Substitutions in a nanobody against a bacterial DUF488 family protein

The target is a DUF488 family protein from bacteria: MMGRMVALARVYDEVTDAGALRVLVDRLWPRGVRRDDPRVGQWLPEVAPSNELRRWYGHRAEEYDEFARRYAQELADGDARIAFHRLAALAHAEPVTLVTATREVDLSHLTVLAGLLDARDDA

The starting binder is a nanobody, numbered sequentially along its chain: EVQLVESGGGLVQPGRSLTLSCAASGFTFRPSRSGWYRQAPGKQRELVAAILAGFTNYADSVKGRFTISRDNAKNSIYLQMNSLRPEDTALYYCAATNYARPANYWGQGTQVTVSS

Modelled complex:
Amino acid sequence: MMGRMVALARVYDEVTDAGALRVLVDRLWPRGVRRDDPRVGQWLPEVAPSNELRRWYGHRAEEYDEFARRYAQELADGDARIAFHRLAALAHAEPVTLVTATREVDLSHLTVLAGLLDARDDA
Amino acid sequence: EVQLVESGGGLVQPGRSLTLSCAASGFTFRPSRSGWYRQAPGKQRELVAAILAGFTNYADSVKGRFTISRDNAKNSIYLQMNSLRPEDTALYYCAATNYARPANYWGQGTQVTVSS
Repeated sequence: MMGRMVALARVYDEVTDAGALRVLVDRLWPRGVRRDDPRVGQWLPEVAPSNELRRWYGHRAEEYDEFARRYAQELADGDARIAFHRLAALAHAEPVTLVTATREVDLSHLTVLAGLLDARDDA
Repeated sequence: EVQLVESGGGLVQPGRSLTLSCAASGFTFRPSRSGWYRQAPGKQRELVAAILAGFTNYADSVKGRFTISRDNAKNSIYLQMNSLRPEDTALYYCAATNYARPANYWGQGTQVTVSS
């Protein structure tokens, strides 16, 4: 895949992406993380999946495709749309790391965001 | 170890169709962004089509003629190429991105030649 890819990280893991703009994309603030913790960077909770979608999904691999479809629909409207456009602008302008408290990064909303951002850059 | 193996290329006349297949081992297309690239002689490799969970993106030159799809049970992606033109002649590569172990994976390519 050509073009700039965003990086993905757990907030609790060692920072290895020096120089990247970190953006926390969880709706809820990570447990045990201070508000001034440099591992978080910017907090953009409006881009996160709705609570209803998150609870339905439960990070089940067999539901990933449907989760991604519904999440993309949420990102097409309202505050989520505005937040996604802001995130896309940041990722276009500089290296970005998407940050989450979720243990299962591969099945998280981060991979859907990364895929959607990559799809925009392919244009 | 990851392998992406393309198949389905060949020589066809303009206006005909081909279906390319890419099977993965050591890698799962769900939940990864994956797709097809092509490279004609003397040209840079270019994106043809990409897919993530039904979200698709196409190069302008192939919109309406090509369709990408994924079969999770067979761990495969496909490219249906209709109304083929001589300018579609290229080596077609299957590609995928693993975000958790950030790496790009590429197949060896399958040749498509469209000629009278």

All structures and effects on binding described here are a model's predictions, presumably reasonable but never measured.

The first design carries R30Y in the binder's CDR1 loop, where arginine rests against target A61 and Y64 and hydrogen-bonds to the A61 backbone. The model expects binding to hold. Tyrosine stays against target Y64 and bonds to D65. The binder shifts, gaining contacts with target M5, V6 and D106 while its own R70 and N72 let go of target D65. These changes may roughly cancel. The starting design remains the template, the best design so far and the basis for the next.

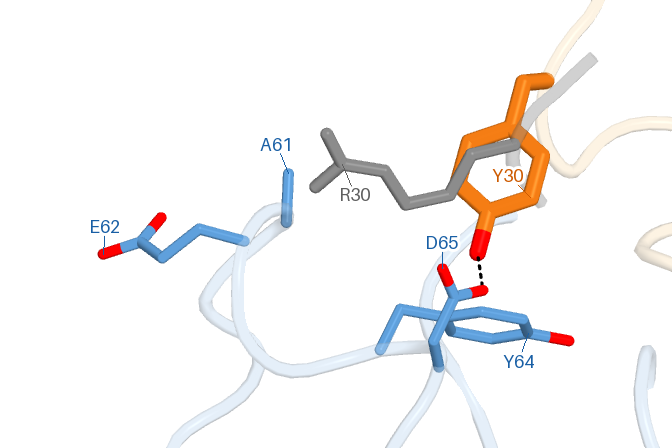
R30Y is shown near target A61, Y64 and D65, with the old side chain gray, the new one orange and target residues blue. Only one of the repeated predictions is pictured each time, with dashes for its possible hydrogen bonds; the discussion ignores those that don't recur across predictions.

Next comes P31Y, replacing a CDR1 proline that touches target Y64. Computationally, this design binds far more favorably than the template. The pose shifts, and tyrosine reaches target D106 and L107 as well as Y64. Its large ring probably helps by bridging helical segments that proline cannot span. The design with Y31 becomes the template.

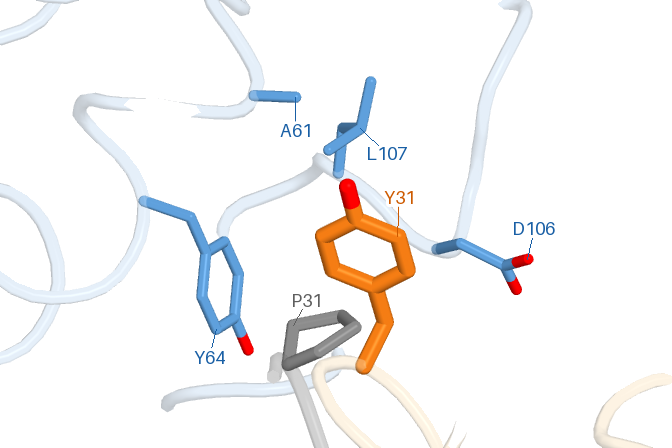
P31Y is shown with target Y64, D106 and L107.

In CDR2, F55W enlarges a ring that lies against target G115 and L116. The substitution is predicted to reduce affinity sharply. Tryptophan touches target A72 and L116, while binder N72 loses its hydrogen bond to target D65. The bulkier ring may fit these helices poorly and disturb neighboring contacts. The template keeps F55.

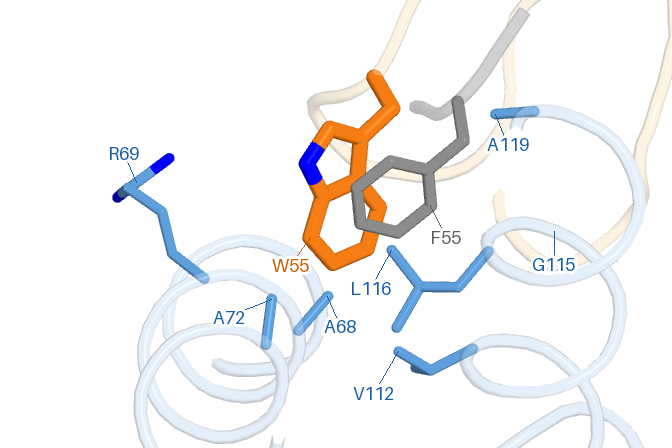
F55W is shown with target A72, G115 and L116.

R33D reverses a charge in CDR1, where arginine touches target M5, bonds to the V6 backbone and forms a salt bridge with D118. The model expects binding to fall steeply. It cannot place this binder reliably, so there are no new contacts to read. A plausible cause is that aspartate gives up the salt bridge and brings a negative charge toward target D118. The substitution is dropped.

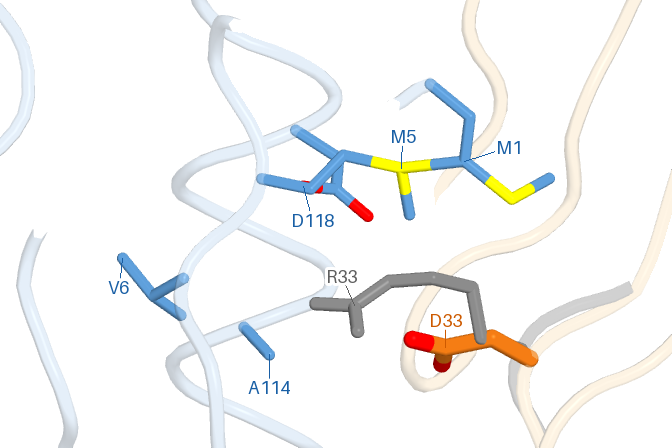
R33D is laid onto the earlier pose beside target M5, V6 and D118.

Y31D replaces the binder tyrosine that spans target Y64, D106 and L107. In the computation, this design binds far less favorably than the template, and no trustworthy arrangement of the complex emerges. Aspartate lacks the ring's broad packing surface and may also be repelled by target D106. The template keeps Y31.

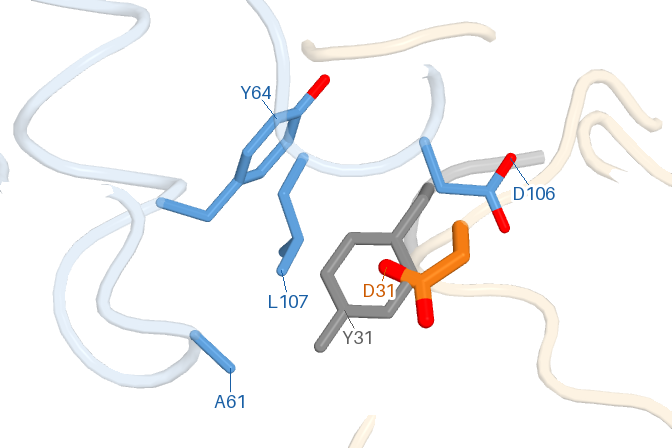
Y31D is laid onto the earlier pose beside target Y64, D106 and L107.

The next design combines R33Y with P102R. Binder R33 contacts target M5, V6 and D118, whereas P102, in CDR3, has no consistent partner. Together the substitutions are predicted to enhance affinity. In a shifted pose, Y33 lies against target M1, G115, D118, A119 and D122, and hydrogen-bonds to D122. Binder R102 lies along target M5 and A7, bonding to the backbones of M5 and V96 and to target T97. The framework residue Y37 also gains a bond to target D122, though CDR2 gives up some packing. Tyrosine seems suited to covering the helix, and arginine to reaching backbone oxygens, but this design cannot divide the credit. Both enter the template.

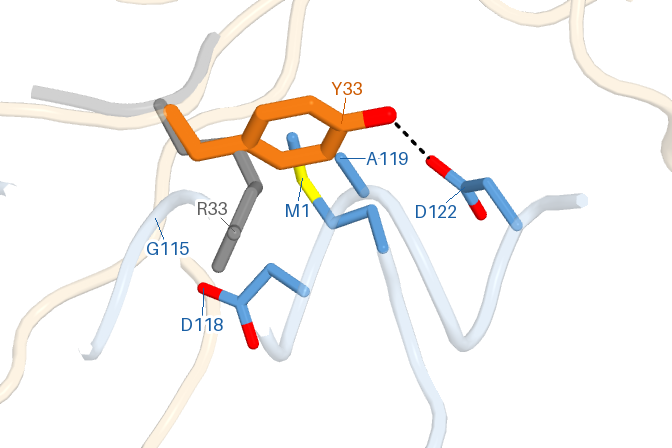
R33Y is shown with target G115, D118, A119 and D122, with the old binder laid onto the new pose.

R102N shortens the CDR3 side chain that now reaches target M5, A7, V96 and T97. The model expects binding to fall. Asparagine still touches target A7, bonds to the L8 backbone and uses its own backbone to bond to target R4. It no longer reaches target V96 or T97, suggesting that arginine's length or charge is useful here. The template keeps R102.

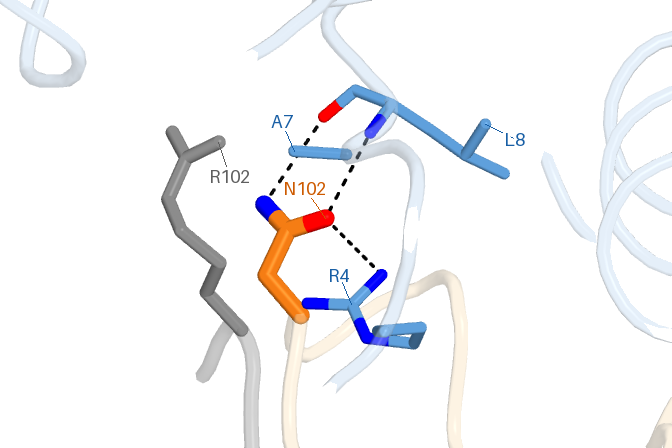
R102N is shown with target R4, A7 and L8, with the old binder laid onto the new pose.

A103S adds a hydroxyl to a CDR3 alanine that only grazes target M5. Computationally, this design binds more favorably than the template. Serine merely brushes target R4, so its own contacts do not explain the gain. Elsewhere, binder Y33 and T97 now lie against target R4 and binder Y37 bonds to it, while some packing on target M1, M5 and T111 is lost. The benefit may be indirect, through a better fit around target R4. S103 joins the template.

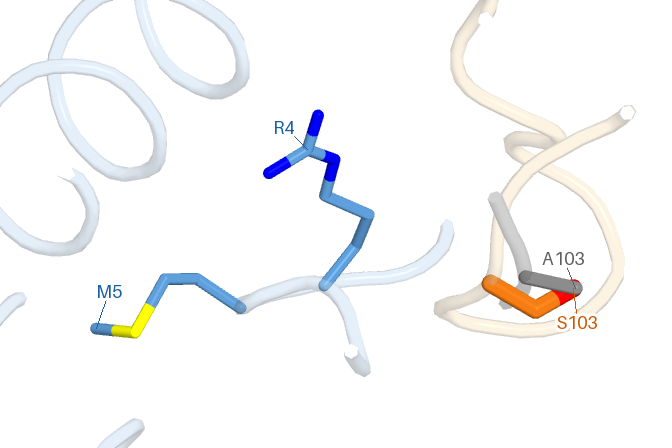
A103S is shown with target R4 and M5.

T97Y puts a large ring in place of the CDR3 threonine that rests against target R4. It is predicted to be strongly affinity-reducing. Tyrosine touches target M5 and bonds to the V6 backbone, but the binder shifts, and its Y33 loses contact with target R4 and A119 and its bond to D122. Position 97 probably has too little room for a ring, so the new contacts come at the expense of existing ones. The template keeps T97.

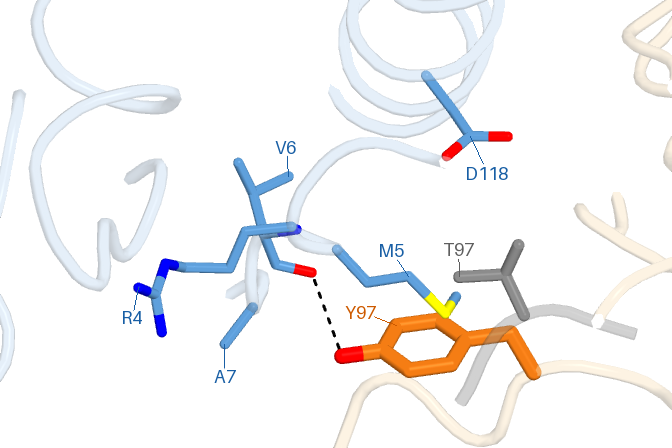
T97Y is shown with target R4, M5 and V6.

Y31K places a positive charge where the binder's tyrosine meets target Y64, D106 and L107. The model expects a large fall in binding. Lysine touches target Y64 and D106 but misses L107, and no salt bridge with D106 appears. Contacts with target R4 are lost too. With proline, aspartate and lysine all faring much worse than tyrosine, broad aromatic packing seems more valuable here than either charge. Y31 stays.

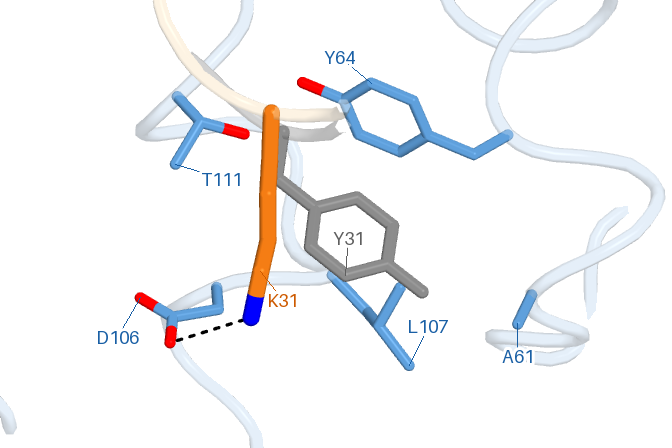
Y31K is shown with target Y64, D106 and L107.

R102N is now made in the template containing S103. Here the binder's arginine pairs backbone to backbone with target R4 and lies across M5, V6, A7 and P95. The design is computed to bind far less favorably than the template. Asparagine again contacts target R4, A7 and L8, while binder Y33 and Y37 lose their contacts with target R4. The penalty is larger than before, perhaps because this template has that arrangement to lose. R102 is retained.

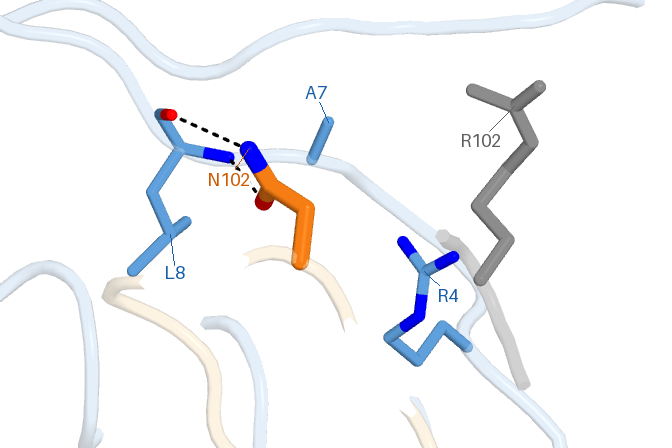
R102N is shown beside target R4, A7 and L8, with the old binder superimposed on the new pose.

T97V swaps a hydroxyl for a methyl group on the binder threonine beside target R4. The substitution is predicted to be about neutral for affinity. Valine makes the same contact, with no changes elsewhere. Taken with T97Y, this suggests that compact shape matters more here than the hydroxyl. The template stays as it is.

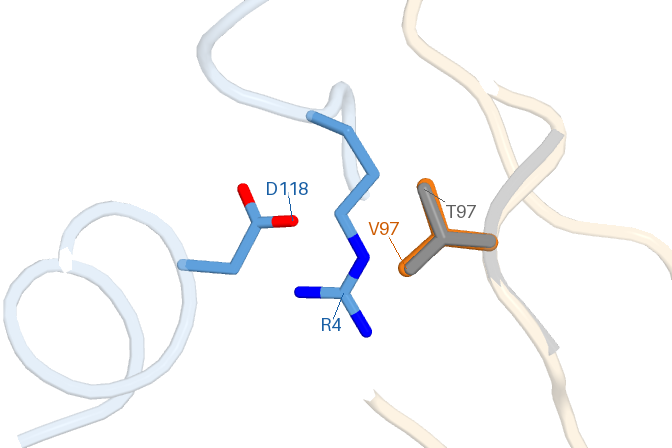
T97V is shown with target R4 and D118.

Y99W alters a CDR3 tyrosine that pairs its backbone with target L8 and nestles against L8, T111 and A114. The model expects binding to drop sharply. Tryptophan preserves the contacts with target L8 but loses T111 and A114, and binder Y37 loses its bonds to target R4 and D122. The wider ring probably cannot settle between strand and helix as tyrosine does. The template keeps Y99.

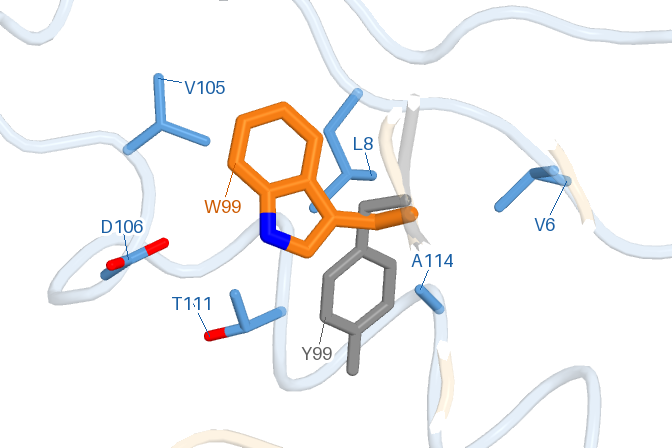
Y99W is shown with target L8, T111 and A114.

R102P restores the original proline where the binder's arginine pairs with target R4 and covers M5, V6, A7 and P95. Computationally, this design binds far less favorably than the template, and its position on the target is uncertain. Proline has no backbone NH to donate, restricts the loop's shape and lacks arginine's reach, any of which could matter. The reversion suggests that R102 contributes in its own right, and it stays.

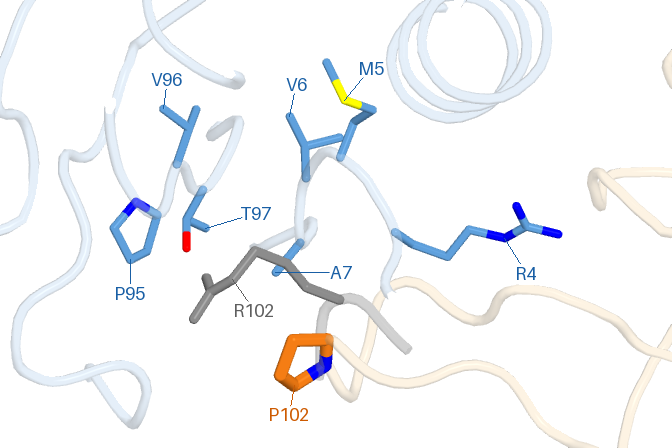
R102P is laid onto the earlier pose beside target R4, M5, V6, A7 and P95.

R30L replaces the CDR1 arginine that hydrogen-bonds to the backbone of target A61. The predicted effect is a large reduction in affinity. Leucine touches target Y64, but the bond is gone, as are the contacts of binder Y33, Y37 and T97 with target R4. Tyrosine, tolerated here in the starting design, makes a replacement bond to target D65, so this position may need a side chain that can hydrogen-bond. The template keeps R30.

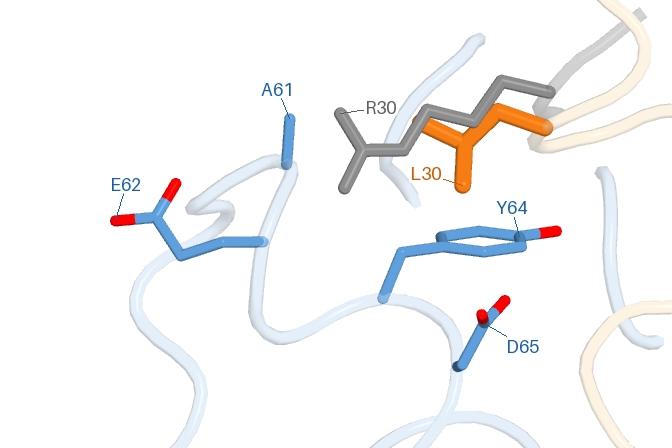
R30L is shown with target A61, Y64 and D65.

Another design pairs R30K with F55R. Binder R30 bonds to the target A61 backbone, and binder F55 now sits against target A68, R69 and A72. The model expects binding to fall greatly and finds no dependable placement for the binder. Lysine may not reproduce arginine's bond, and an arginine at 55 would trade aromatic packing for a positive charge near target R69. Either or both could be responsible, and neither is carried forward.

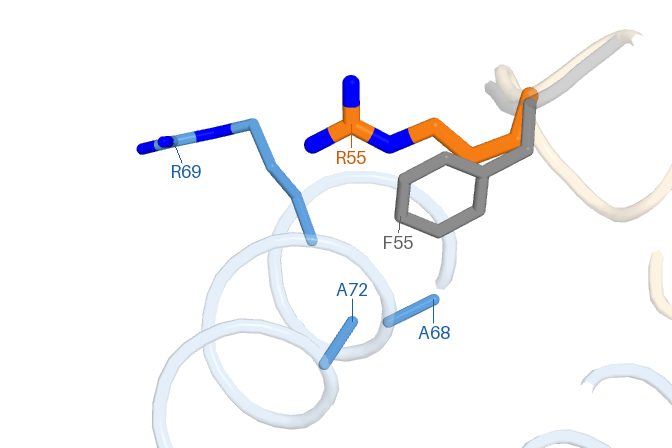
F55R is laid onto the earlier pose beside target A68, R69 and A72.

R102G removes the binder side chain that covers target M5, V6, A7 and P95. In the computation, the design binds less favorably than the template. Glycine only skims target M5, V6 and A7, and contacts around target R4 are lost. Missing packing probably accounts for the decline, though the contacts do not show why glycine costs less than asparagine in this template. R102 remains.

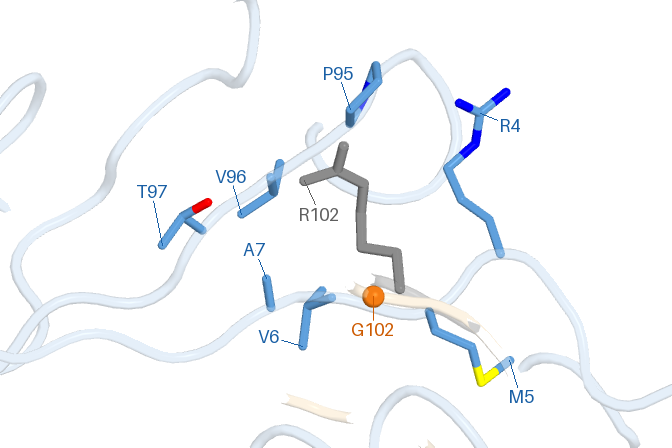
R102G is shown with target M5, V6, A7 and P95.

R102I puts a branched hydrophobic residue in place of the same arginine, with its backbone bond to target R4 and its packing from M5 to A7 and on P95. It is predicted to reduce affinity greatly. Isoleucine touches target R4, V6, A7 and P95, but the backbone pairing disappears, as does the bond from binder N104 to target R4. Packing alone seems insufficient, and branching close to the backbone may disturb the loop more than having no side chain at all. The template is unchanged.

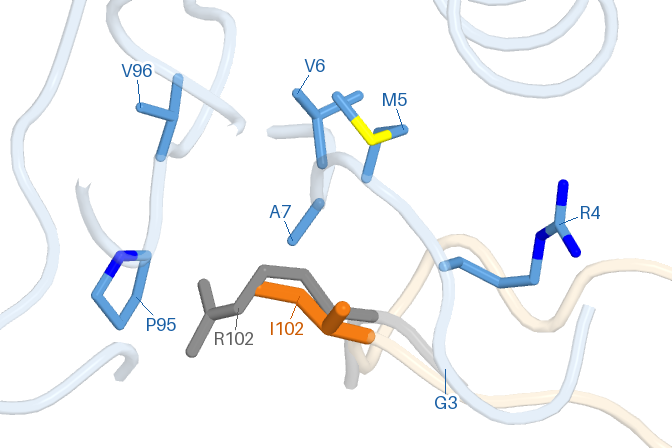
R102I is shown with target R4, V6, A7 and P95.

The best design overall carries P31Y, R33Y, P102R and A103S. Its interface is modelled with confidence, and it is predicted to bind far better than the starting nanobody.

Its sequence is: EVQLVESGGGLVQPGRSLTLSCAASGFTFRYSYSGWYRQAPGKQRELVAAILAGFTNYADSVKGRFTISRDNAKNSIYLQMNSLRPEDTALYYCAATNYARRSNYWGQGTQVTVSS

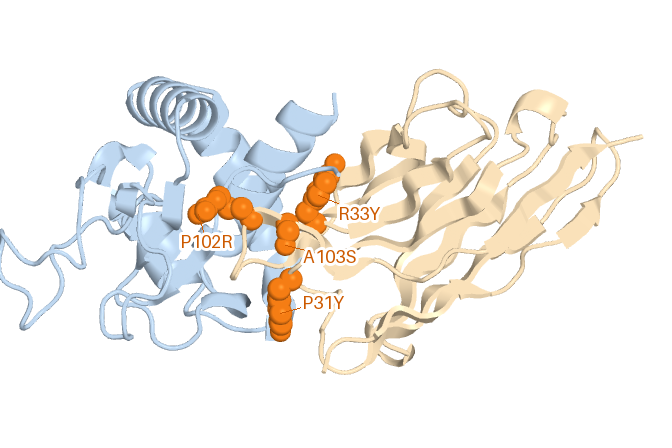
The whole final complex is shown with the target pale blue, the binder pale orange and the side chains that differ from the start as orange spheres.

Against this target, the predictions favor aromatic side chains of the right size along the helices. Binder Y31 bridges target Y64, D106 and L107, binder Y33 covers the target helix from G115 to D122, and binder F55 rests on target A68, R69 and A72. Binder Y99 fits between target L8, T111 and A114. Position 30 appears to need a hydrogen-bonding side chain, such as the arginine that reaches target A61, and nearby binder R70 forms a salt bridge with target D65.

Along the target's N-terminal segment, the predictions favor backbone pairing from binder positions 99 and 102, with arginine preferred over every alternative tried at 102. They also favor serine at 103 and a compact threonine or valine at 97, in an arrangement where binder Y33, Y37 and N104 gather around target R4. They argue against aspartate at 31 or 33, lysine at 31, leucine at 30, tyrosine at 97 and tryptophan at 55 or 99, and they suggest caution with any substitution that gains a local contact while loosening those around target R4.